Client: The target is thioredoxin from Alphaproteobacteria.
Target sequence: MRIRSLFLYAALGLGVNTPHVFAADLPAMEAARAGDMRKLTLSANPPDLSSAALEDEAGNPRSIAEWRGKPVLINFWATWCAPCREEMPSLERLQKKMADTPFEVVTVATGRSDARGVDKFLNEIGVTELPRLRDPKMQMARDMGVLGLPVSVLVDADGREVARLIGDADWDTPEAAAIIEALIRPSQ
Starting binder: MEEELKKFLKKYPESFSHMFDFFLEMMEEERKENPNGEYAGLSDEEFRERMLKLFLRYVYEMYGRR

The predicted pose of the binder on its target:
């Protein structure tokens, strides 16, 4: 058959690796659902992220769109939420494990908690290195169907929700790390 | 399901009350935004009773499934 066609492939020596920017590796994420990560639900039809105005520590308007281009975990919580308090140190440890990646954990204090109360709470539990956003009117929570706390929403670099975990979890586990690695990288 | 809810209530009694208030506020906005929805025709008392039942199922999903 066409020996010259075979020669053309051999003469180039290798396939060209084209950089692909894909959403999360969903098969790998599904395979990593063990332990507390069994509570993770993959989105069949990811909604667009909320465009609700959030507030930073100083009260300046912010948007979750500022994290577009990065894989993120958005943690919805409140100062009255004891299960939130219990899990949040593990979220900071996860962030530290992933420090060499573009992954970030972003905390969204939801409801009436003022900035001073949020700062006091997080400082008391030693969670000092995560972005601190507030949703005082609960608009982002409503837009994203957050009906109780905590909820952790996994968002890929394209700004699409690929999964969420309702309730608290230990995020400092091999299972959680594998979930986040799947969020960060396209499948091979 | 009843035993898992009792464990949650024992461990987080103050959070349970605040979480119901959070849930109720969310669902009241849903009620207002959907005047032809399934909650629109309920009295306030009927709505609160329905919301408590839904809330208990939601808490079970959040904390009871392990």
């Amino acid at each position: 058959m066409r020996i010259r066609s075979l020669f053309l492939y051999a003469a180039l020596g290798l396939g060209v690796n084209t950089p692909h920017v894909f959403a999360a590796d969903l098969p790998a994420m599904e395979a990593a659902r063990a332990g507390d990560m069994r509570k993770l639900t993959l989105s069949a039809n990811p909604p667009d992220l909320s465009s609700a105005a959030l507030e930073d520590e100083a009260g300046n308007p912010r948007s979750i769109a500022e994290w577009r281009g990065k894989p993120v975990l958005i943690n919805f919580w409140a100062t009255w939420c004891a299960p939130c308090r219990e899990e949040m140190p593990s979220l900071e440890r996860l962030q530290k494990k992933m420090a060499d990646t573009p992954f970030e954990v972003v905390t969204v204090a939801t409801g009436r908690s003022d900035a001073r109360g949020v700062d006091k709470f997080l400082n008391e539990i030693g969670v000092t290195e995560l972005p601190r956003l507030r949703d005082p009117k609960m608009q982002m929570a409503r837009d994203m169907g957050v009906l109780g706390l905590p909820v952790s929403v996994l968002v890929d670099a394209d700004g699409r929700e690929v999964a969420r975990l309702i309730g608290d979890a230990d995020w400092d586990t091999p299972e959680a790390a594998a979930i986040i690695e799947a969020l960060i990288r396209p499948s091979q | 399901m009843e035993e898992e809810l009792k464990k949650f209530l024992k461990k987080y009694p103050e959070s349970f009350s605040h979480m119901f208030d959070f849930f109720l506020e969310m669902m009241e906005e849903e009620r207002k935004e959907n005047p032809n929805g399934e909650y629109a025709g309920l009295s306030d008392e009927e709505f609160r009773e329905r919301m408590l039942k839904l809330f208990l199922r939601y808490v079970y999903e959040m904390y009871g499934r392990r």

Consultant: All the structures and binding outcomes here are computed, and none is measured.

Client: What happens with Tyr12→Leu, Ser15→Ala and Phe23→Glu in the binder?

Consultant: Binder Tyr12 rests against the target's Ala82 and Pro83 and hydrogen-bonds to its Glu86. Ser15 bonds to the target backbone at Trp80 and Ala82, and Phe23 touches target Leu147. Computed binding drops sharply, so the starting design stays. No reliable pose emerges, though losing hydroxyls and putting charge beside a leucine could both hurt.

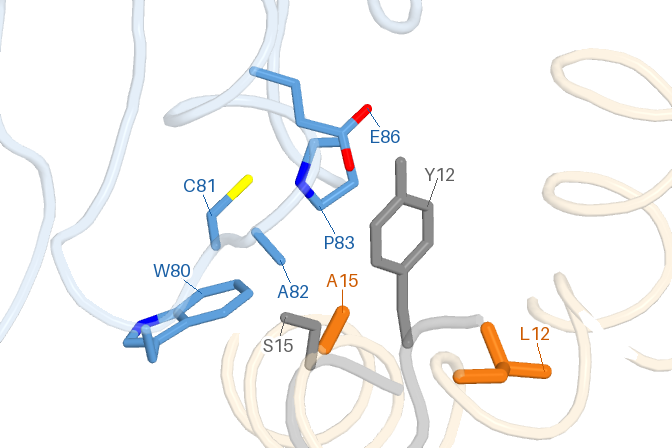
Ser15→Ala and Tyr12→Leu are overlaid on the earlier pose near target Trp80, Ala82, Pro83 and Glu86, with old side chains gray, new ones orange and target residues blue. The close-ups each come from a single predicted structure, whose polar contacts are dashed; the text counts only contacts that most of the models share.

Client: And Ser15→Thr, Glu61→Leu and Met62→Ala?

Consultant: Ser15 makes those backbone bonds, Glu61 has no lasting contact, and Met62 lies across target Gly148 to Pro150, Ile166 and Gly167. Computed binding goes up, making this the best design so far. Thr15 keeps the bonds and adds packing against Trp80 and Pro83, plausibly through its methyl group. Ala62 retains Ile166, and Leu61 stays free. No single replacement can be credited.

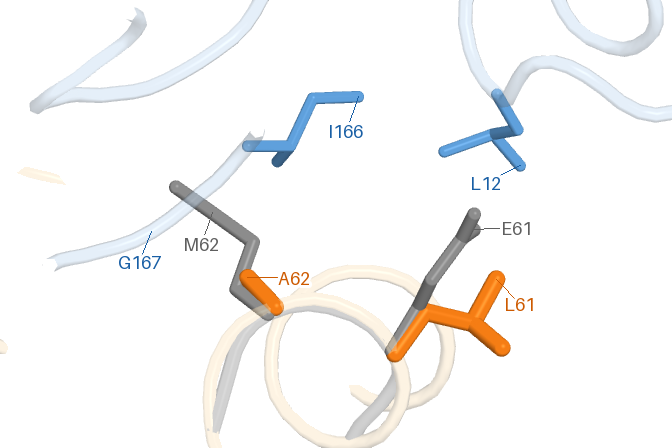
Met62→Ala and Glu61→Leu appear near target Leu12, Ile166 and Gly167, with the old binder overlaid on the new pose.

Client: What about Thr15→Asp, Phe22→Asn, Glu28→Arg and Ala62→Met?

Consultant: Phe22, on the binder's second helix, nestles among target Trp80, Thr110, Met138 and Val146 to Leu149. Thr15 holds the backbone, Ala62 touches Ile166, and Glu28 is free. Computed binding goes down a long way. Asn22 reaches only Trp80 and Met138, and Asp15 loses the Trp80 bond. A small polar side chain probably leaves that greasy pocket underfilled.

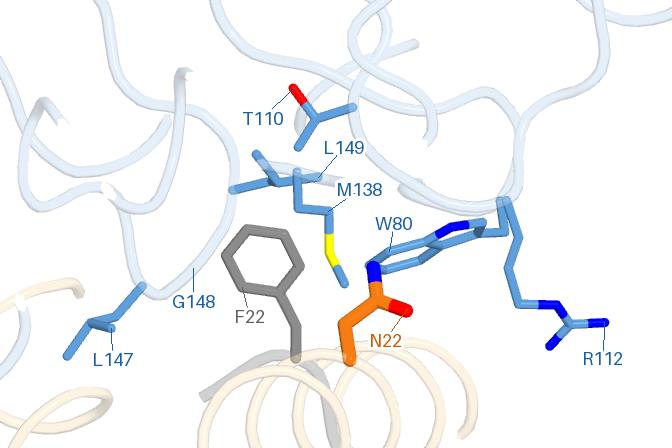
Phe22→Asn is shown with target Trp80, Thr110, Met138 and Leu147 to Leu149.

Client: How do Tyr12→Glu and Met19→Asn fare?

Consultant: Tyr12 bonds to target Glu86, while Met19 leans on Trp80, Gly148 and Leu149. The variant sends computed binding steeply down. Asn19 gains a bond to the Leu149 backbone, but Glu12 sits near Glu86, the pose shifts, and Thr15 loses its backbone bonds. Repulsion between the glutamates is a likely contributor.

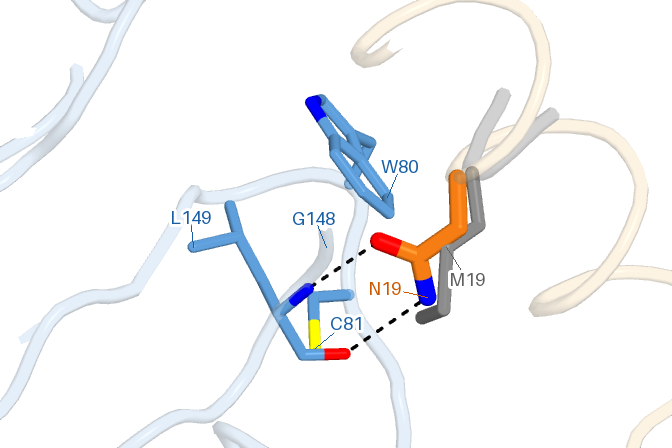
Met19→Asn is shown beside target Trp80, Cys81, Gly148 and Leu149.

Client: Suppose Met19→Asn comes with His18→Lys and Arg50→Glu?

Consultant: Met19 has the contacts just described, His18 touches target Trp80, and Arg50 has no steady partner. Computed binding is essentially unchanged, and nothing is carried forward. Lys18 still meets Trp80, and Asn19 again bonds to Leu149. Asparagine seems tolerated, which points to Glu12 as the previous variant's problem.

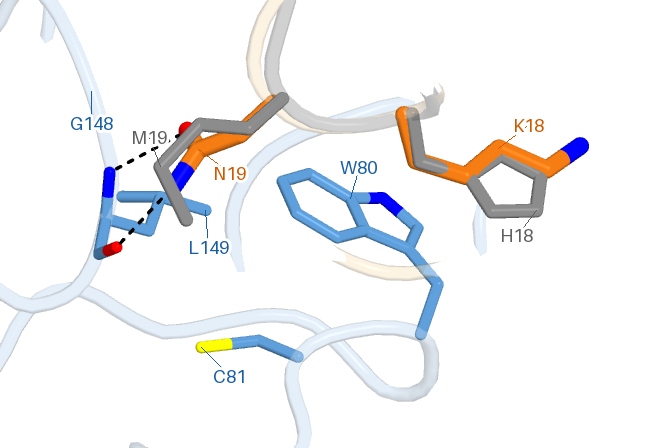
Met19→Asn and His18→Lys are shown with target Trp80, Cys81, Gly148 and Leu149.

Client: What of Thr15→Ile, Arg57→Leu, Tyr63→Gln and Arg66→Leu?

Consultant: Besides Thr15's bonds, Tyr63 bonds to the target's Leu149 backbone and touches Pro83, Pro150 and Gly167. Arg66 pairs with target Asp36 and Asp168, and Arg57 is free. There is a large fall in computed binding. Ile15 still packs but has no hydroxyl to offer, Gln63 and Leu66 lose contact, and the pose moves. Several polar anchors probably give way together.

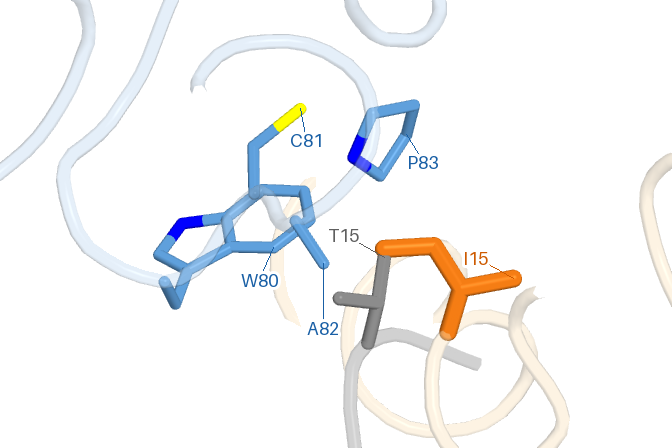
Thr15→Ile is shown against target Trp80 to Pro83.

Client: And Phe23→Trp with Glu29→Lys?

Consultant: Phe23 touches target Leu147, and Glu29 lies against target Arg142. Computed binding goes down. Trp23 keeps Leu147, but Lys29 brings positive charge to Arg142, and binder Phe22 and Tyr58 lose some packing. Repulsion, the bulkier ring, or both may be responsible.

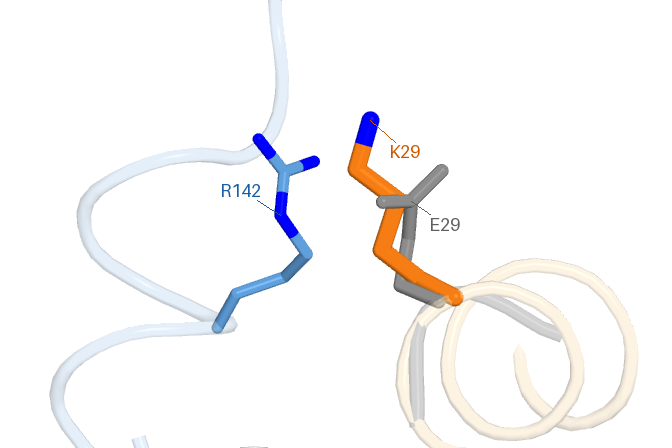
Glu29→Lys is shown beside target Arg142.

Client: What do Lys11→Arg and Ala62→Met do?

Consultant: Lys11 forms a salt bridge with target Glu86, and Ala62 touches Ile166. Computed binding holds about level, so neither is kept. Arg11 preserves the bridge. Met62 regains its wider packing, while binder Tyr58 loses its bond to target Gly148, perhaps offsetting that. More contact need not improve the prediction.

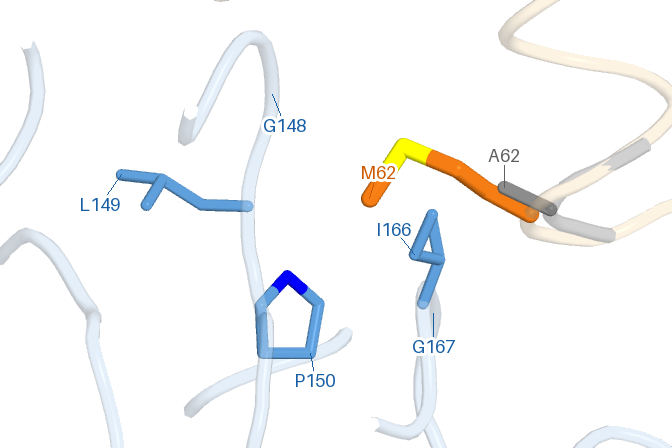
Ala62→Met is shown with target Gly148 to Pro150, Ile166 and Gly167.

Client: How about Glu25→Arg, Leu54→Val, Tyr58→Arg and Arg65→Asn?

Consultant: Glu25 touches target Met138. Tyr58, on the third helix, packs against Leu147, Gly148 and Ile166 and bonds to the Gly148 backbone. Leu54 is free, and Arg65 only grazes Arg38. These bring computed binding down. Arg58 retains just Leu147, and Arg25 approaches target Arg112, so lost ring packing and charge repulsion are both plausible causes.

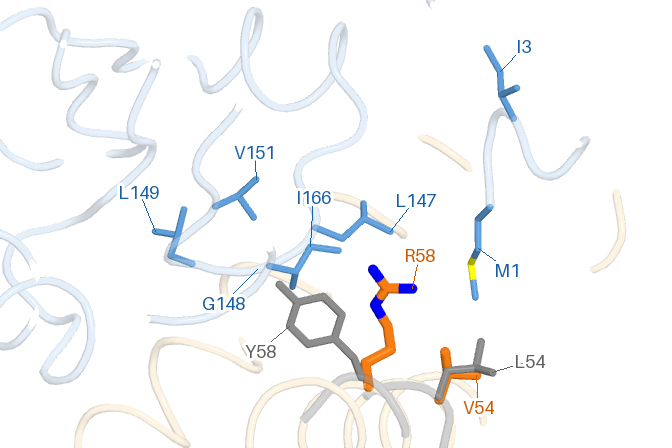
Tyr58→Arg and Leu54→Val are shown near target Ile3, Leu147, Gly148 and Ile166.

Client: What follows from His18→Lys, Met19→Asn, Met26→Ile and Val59→Met?

Consultant: His18 and Met19 flank target Trp80, Met26 touches Met138, Ala141 and Arg142, and Val59 is free. Computed binding rises, and this becomes the best design so far. Ile26 trades Ala141 for Leu147, Asn19 bonds to Leu149, and binder Phe8 reaches Pro83. Lys18 and Asn19 appeared in a neutral variant, so Ile26's hydrophobic fit may matter, though Met59, which has no steady target contact, could help indirectly.

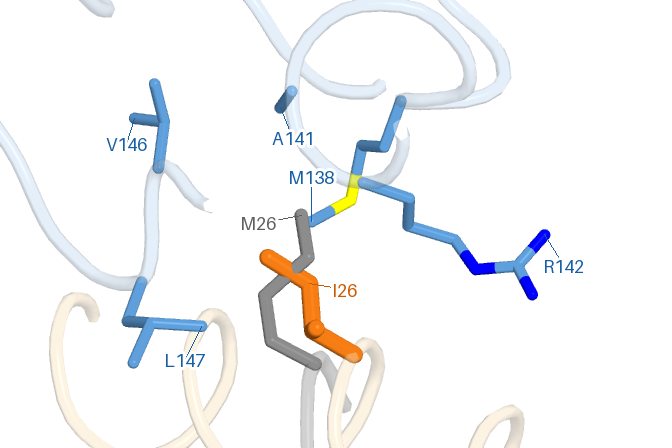
Met26→Ile is shown among target Met138, Ala141, Arg142, Val146 and Leu147.

Client: And Asn19→Arg, Glu30→Asp, Tyr58→Arg and Arg65→Asp?

Consultant: Asn19 and Tyr58 bond to the target backbone at Leu149 and Gly148 respectively. Glu30 merely brushes Arg142, as Arg65 does Lys39. Computed binding plunges. Without a dependable pose the cause is uncertain, but long, charged arginines may fit poorly along that largely nonpolar loop.

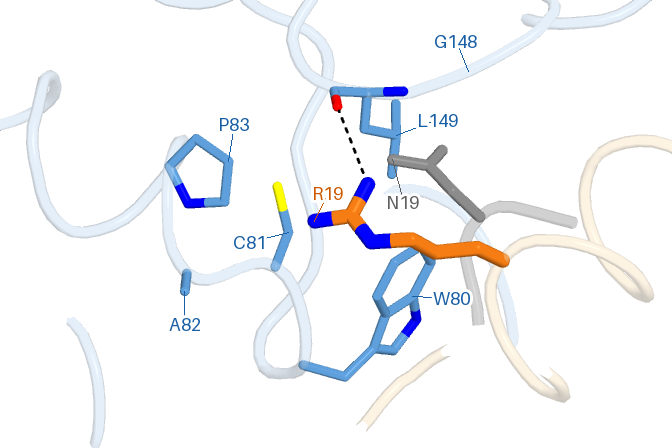
Asn19→Arg is shown near target Trp80 to Pro83, Gly148 and Leu149.

Client: What about Arg50→Glu and Arg57→Lys?

Consultant: Both arginines sit on the third helix without steady target contact. Up goes computed binding, giving a new best design so far. Glu50 remains free and Lys57 only skims target Phe7. Elsewhere, binder Phe23 gains Phe7, and Met27 gains Ile3 and Leu147. That packing may help, but the replacements' own contacts do not explain the gain.

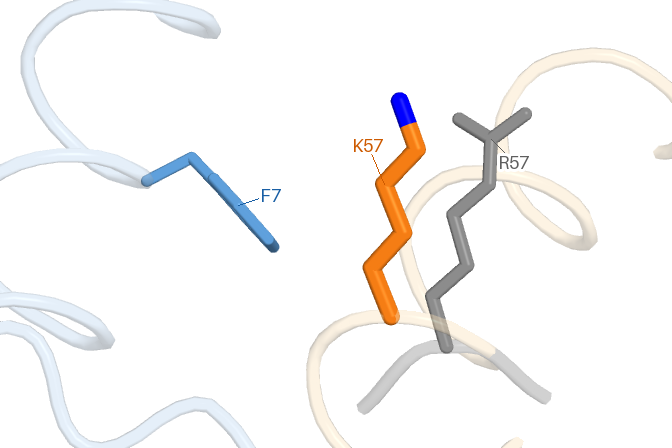
Arg57→Lys is shown beside target Phe7.

Client: How do Glu33→Tyr, Met51→Trp, Arg65→Ser and Arg66→Phe compare?

Consultant: Glu33 and Arg66 form salt bridges with target Arg142 and Asp36, Met51 touches Ile3, and Arg65 touches Lys39. Computed binding falls heavily. None of the new residues holds a contact, and the packing just gained by Phe23 and Met27 disappears. Aromatic rings apparently cannot stand in for these charge pairs, and Trp51 may be too bulky.

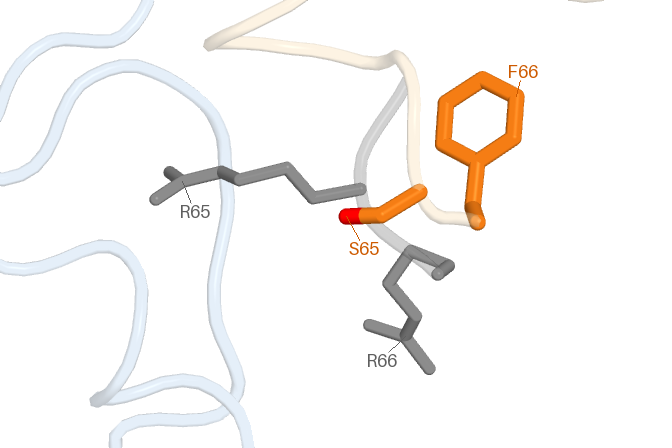
Arg66→Phe and Arg65→Ser appear with the old binder overlaid on the new pose and no target residue close enough to draw.

Client: And Tyr12→Arg, Glu38→Gln, Met51→Phe and Arg66→Lys?

Consultant: Tyr12 spans target Ala82, Pro83 and Glu86. Glu38 pairs with Arg4, Met51 touches Ile3, and Arg66 pairs with Asp36. Computed binding declines. Arg12 forms a salt bridge with Glu86 but gives up Pro83, and the others lose their partners. The new bridge seemingly cannot repay those losses.

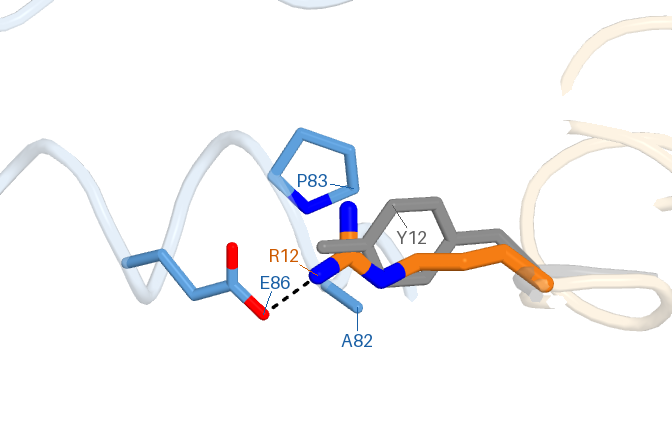
Tyr12→Arg is shown with target Ala82, Pro83 and Glu86.

Client: What happens with Phe22→Leu and Glu30→Asp?

Consultant: Phe22 fills its pocket, while Glu30 now touches target Ile3 and Leu6 and pairs with Arg142. Computed binding moves down. Leu22 misses Thr110, Val146 and Gly148, and Asp30 loses contact altogether. Each keeps its general chemistry but probably lacks the reach.

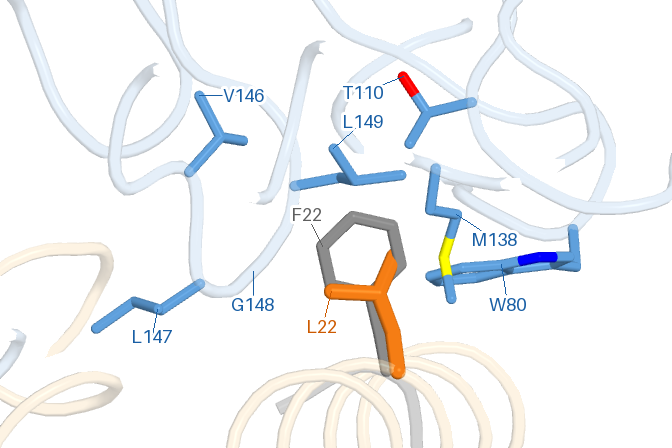
Phe22→Leu is shown among target Trp80, Thr110, Met138 and Val146 to Leu149.

Client: What about Phe22→Trp, Phe23→Trp, Glu33→Gln and Asn34→Gln?

Consultant: Phe22 occupies the pocket, Phe23 touches target Phe7 and Leu147, Glu33 pairs with Arg142, and Asn34 touches Arg2. Computed binding goes far down. The tryptophans add backbone bonds to Thr110 and Leu147, yet Trp22 loses Leu147, Trp23 loses Phe7, and binder Thr15 loses its Trp80 bond. The glutamines give up the salt bridge and the Arg2 contact. Oversized rings may be displacing the helix.

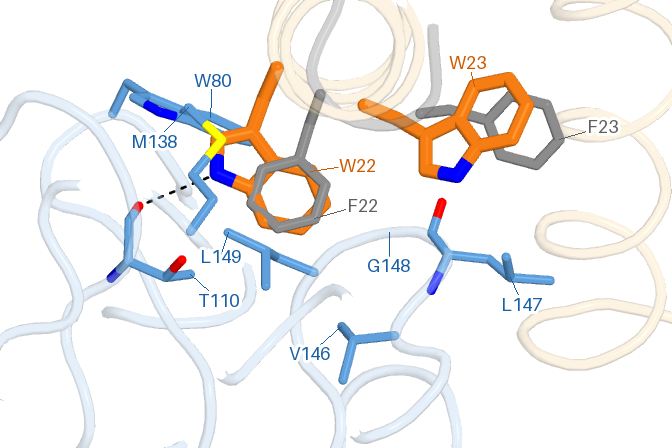
Phe22→Trp and Phe23→Trp are shown with target Trp80, Thr110, Met138 and Val146 to Leu149.

Client: Which design is best overall?

Consultant: The one completed by Arg50→Glu and Arg57→Lys. It also carries Ser15→Thr, His18→Lys, Met19→Asn, Met26→Ile, Val59→Met, Glu61→Leu and Met62→Ala. Its computed binding is far above the start's, with a confidently predicted interface.
Final sequence: MEEELKKFLKKYPETFSKNFDFFLEIMEEERKENPNGEYAGLSDEEFREEMLKLFLKYMYLAYGRR

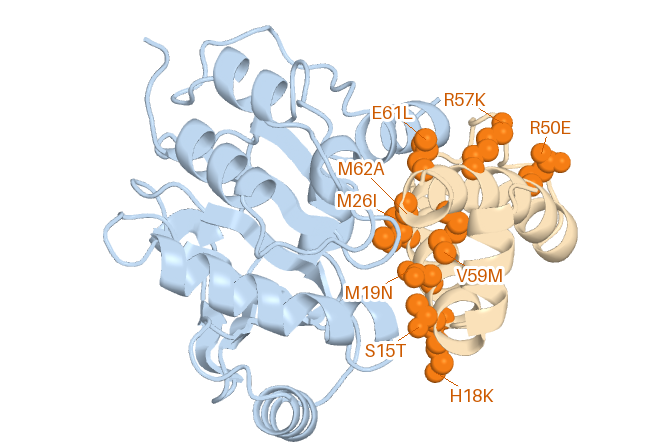
The whole final complex shows the target in pale blue and the binder in pale orange, with side chains that differ from the start as orange spheres.

Client: So what does this target want from a binder?

Consultant: The predictions favor phenylalanine at binder position 22, filling the pocket between target Trp80, Met138 and Leu147, with hydrophobic neighbors at 23, 26 and 27. Around it, they favor side chains that both pack and hydrogen-bond: Tyr12 at target Glu86, Thr15 at the Trp80 and Ala82 backbone, and Tyr58 and Tyr63 at Gly148 and Leu149. Position 19 accepts methionine or asparagine, and 62 alanine or methionine. At the rim, they favor binder glutamates facing target Arg142 and Arg4, and Arg66 facing Asp36.

Since replacements always came in groups, the cautions are inferences. The predictions argue against shrinking or enlarging Phe22, replacing the tyrosines, removing the hydroxyl at 15, breaking the rim's salt bridges, and placing like charges beside target Glu86, Arg112 or Arg142.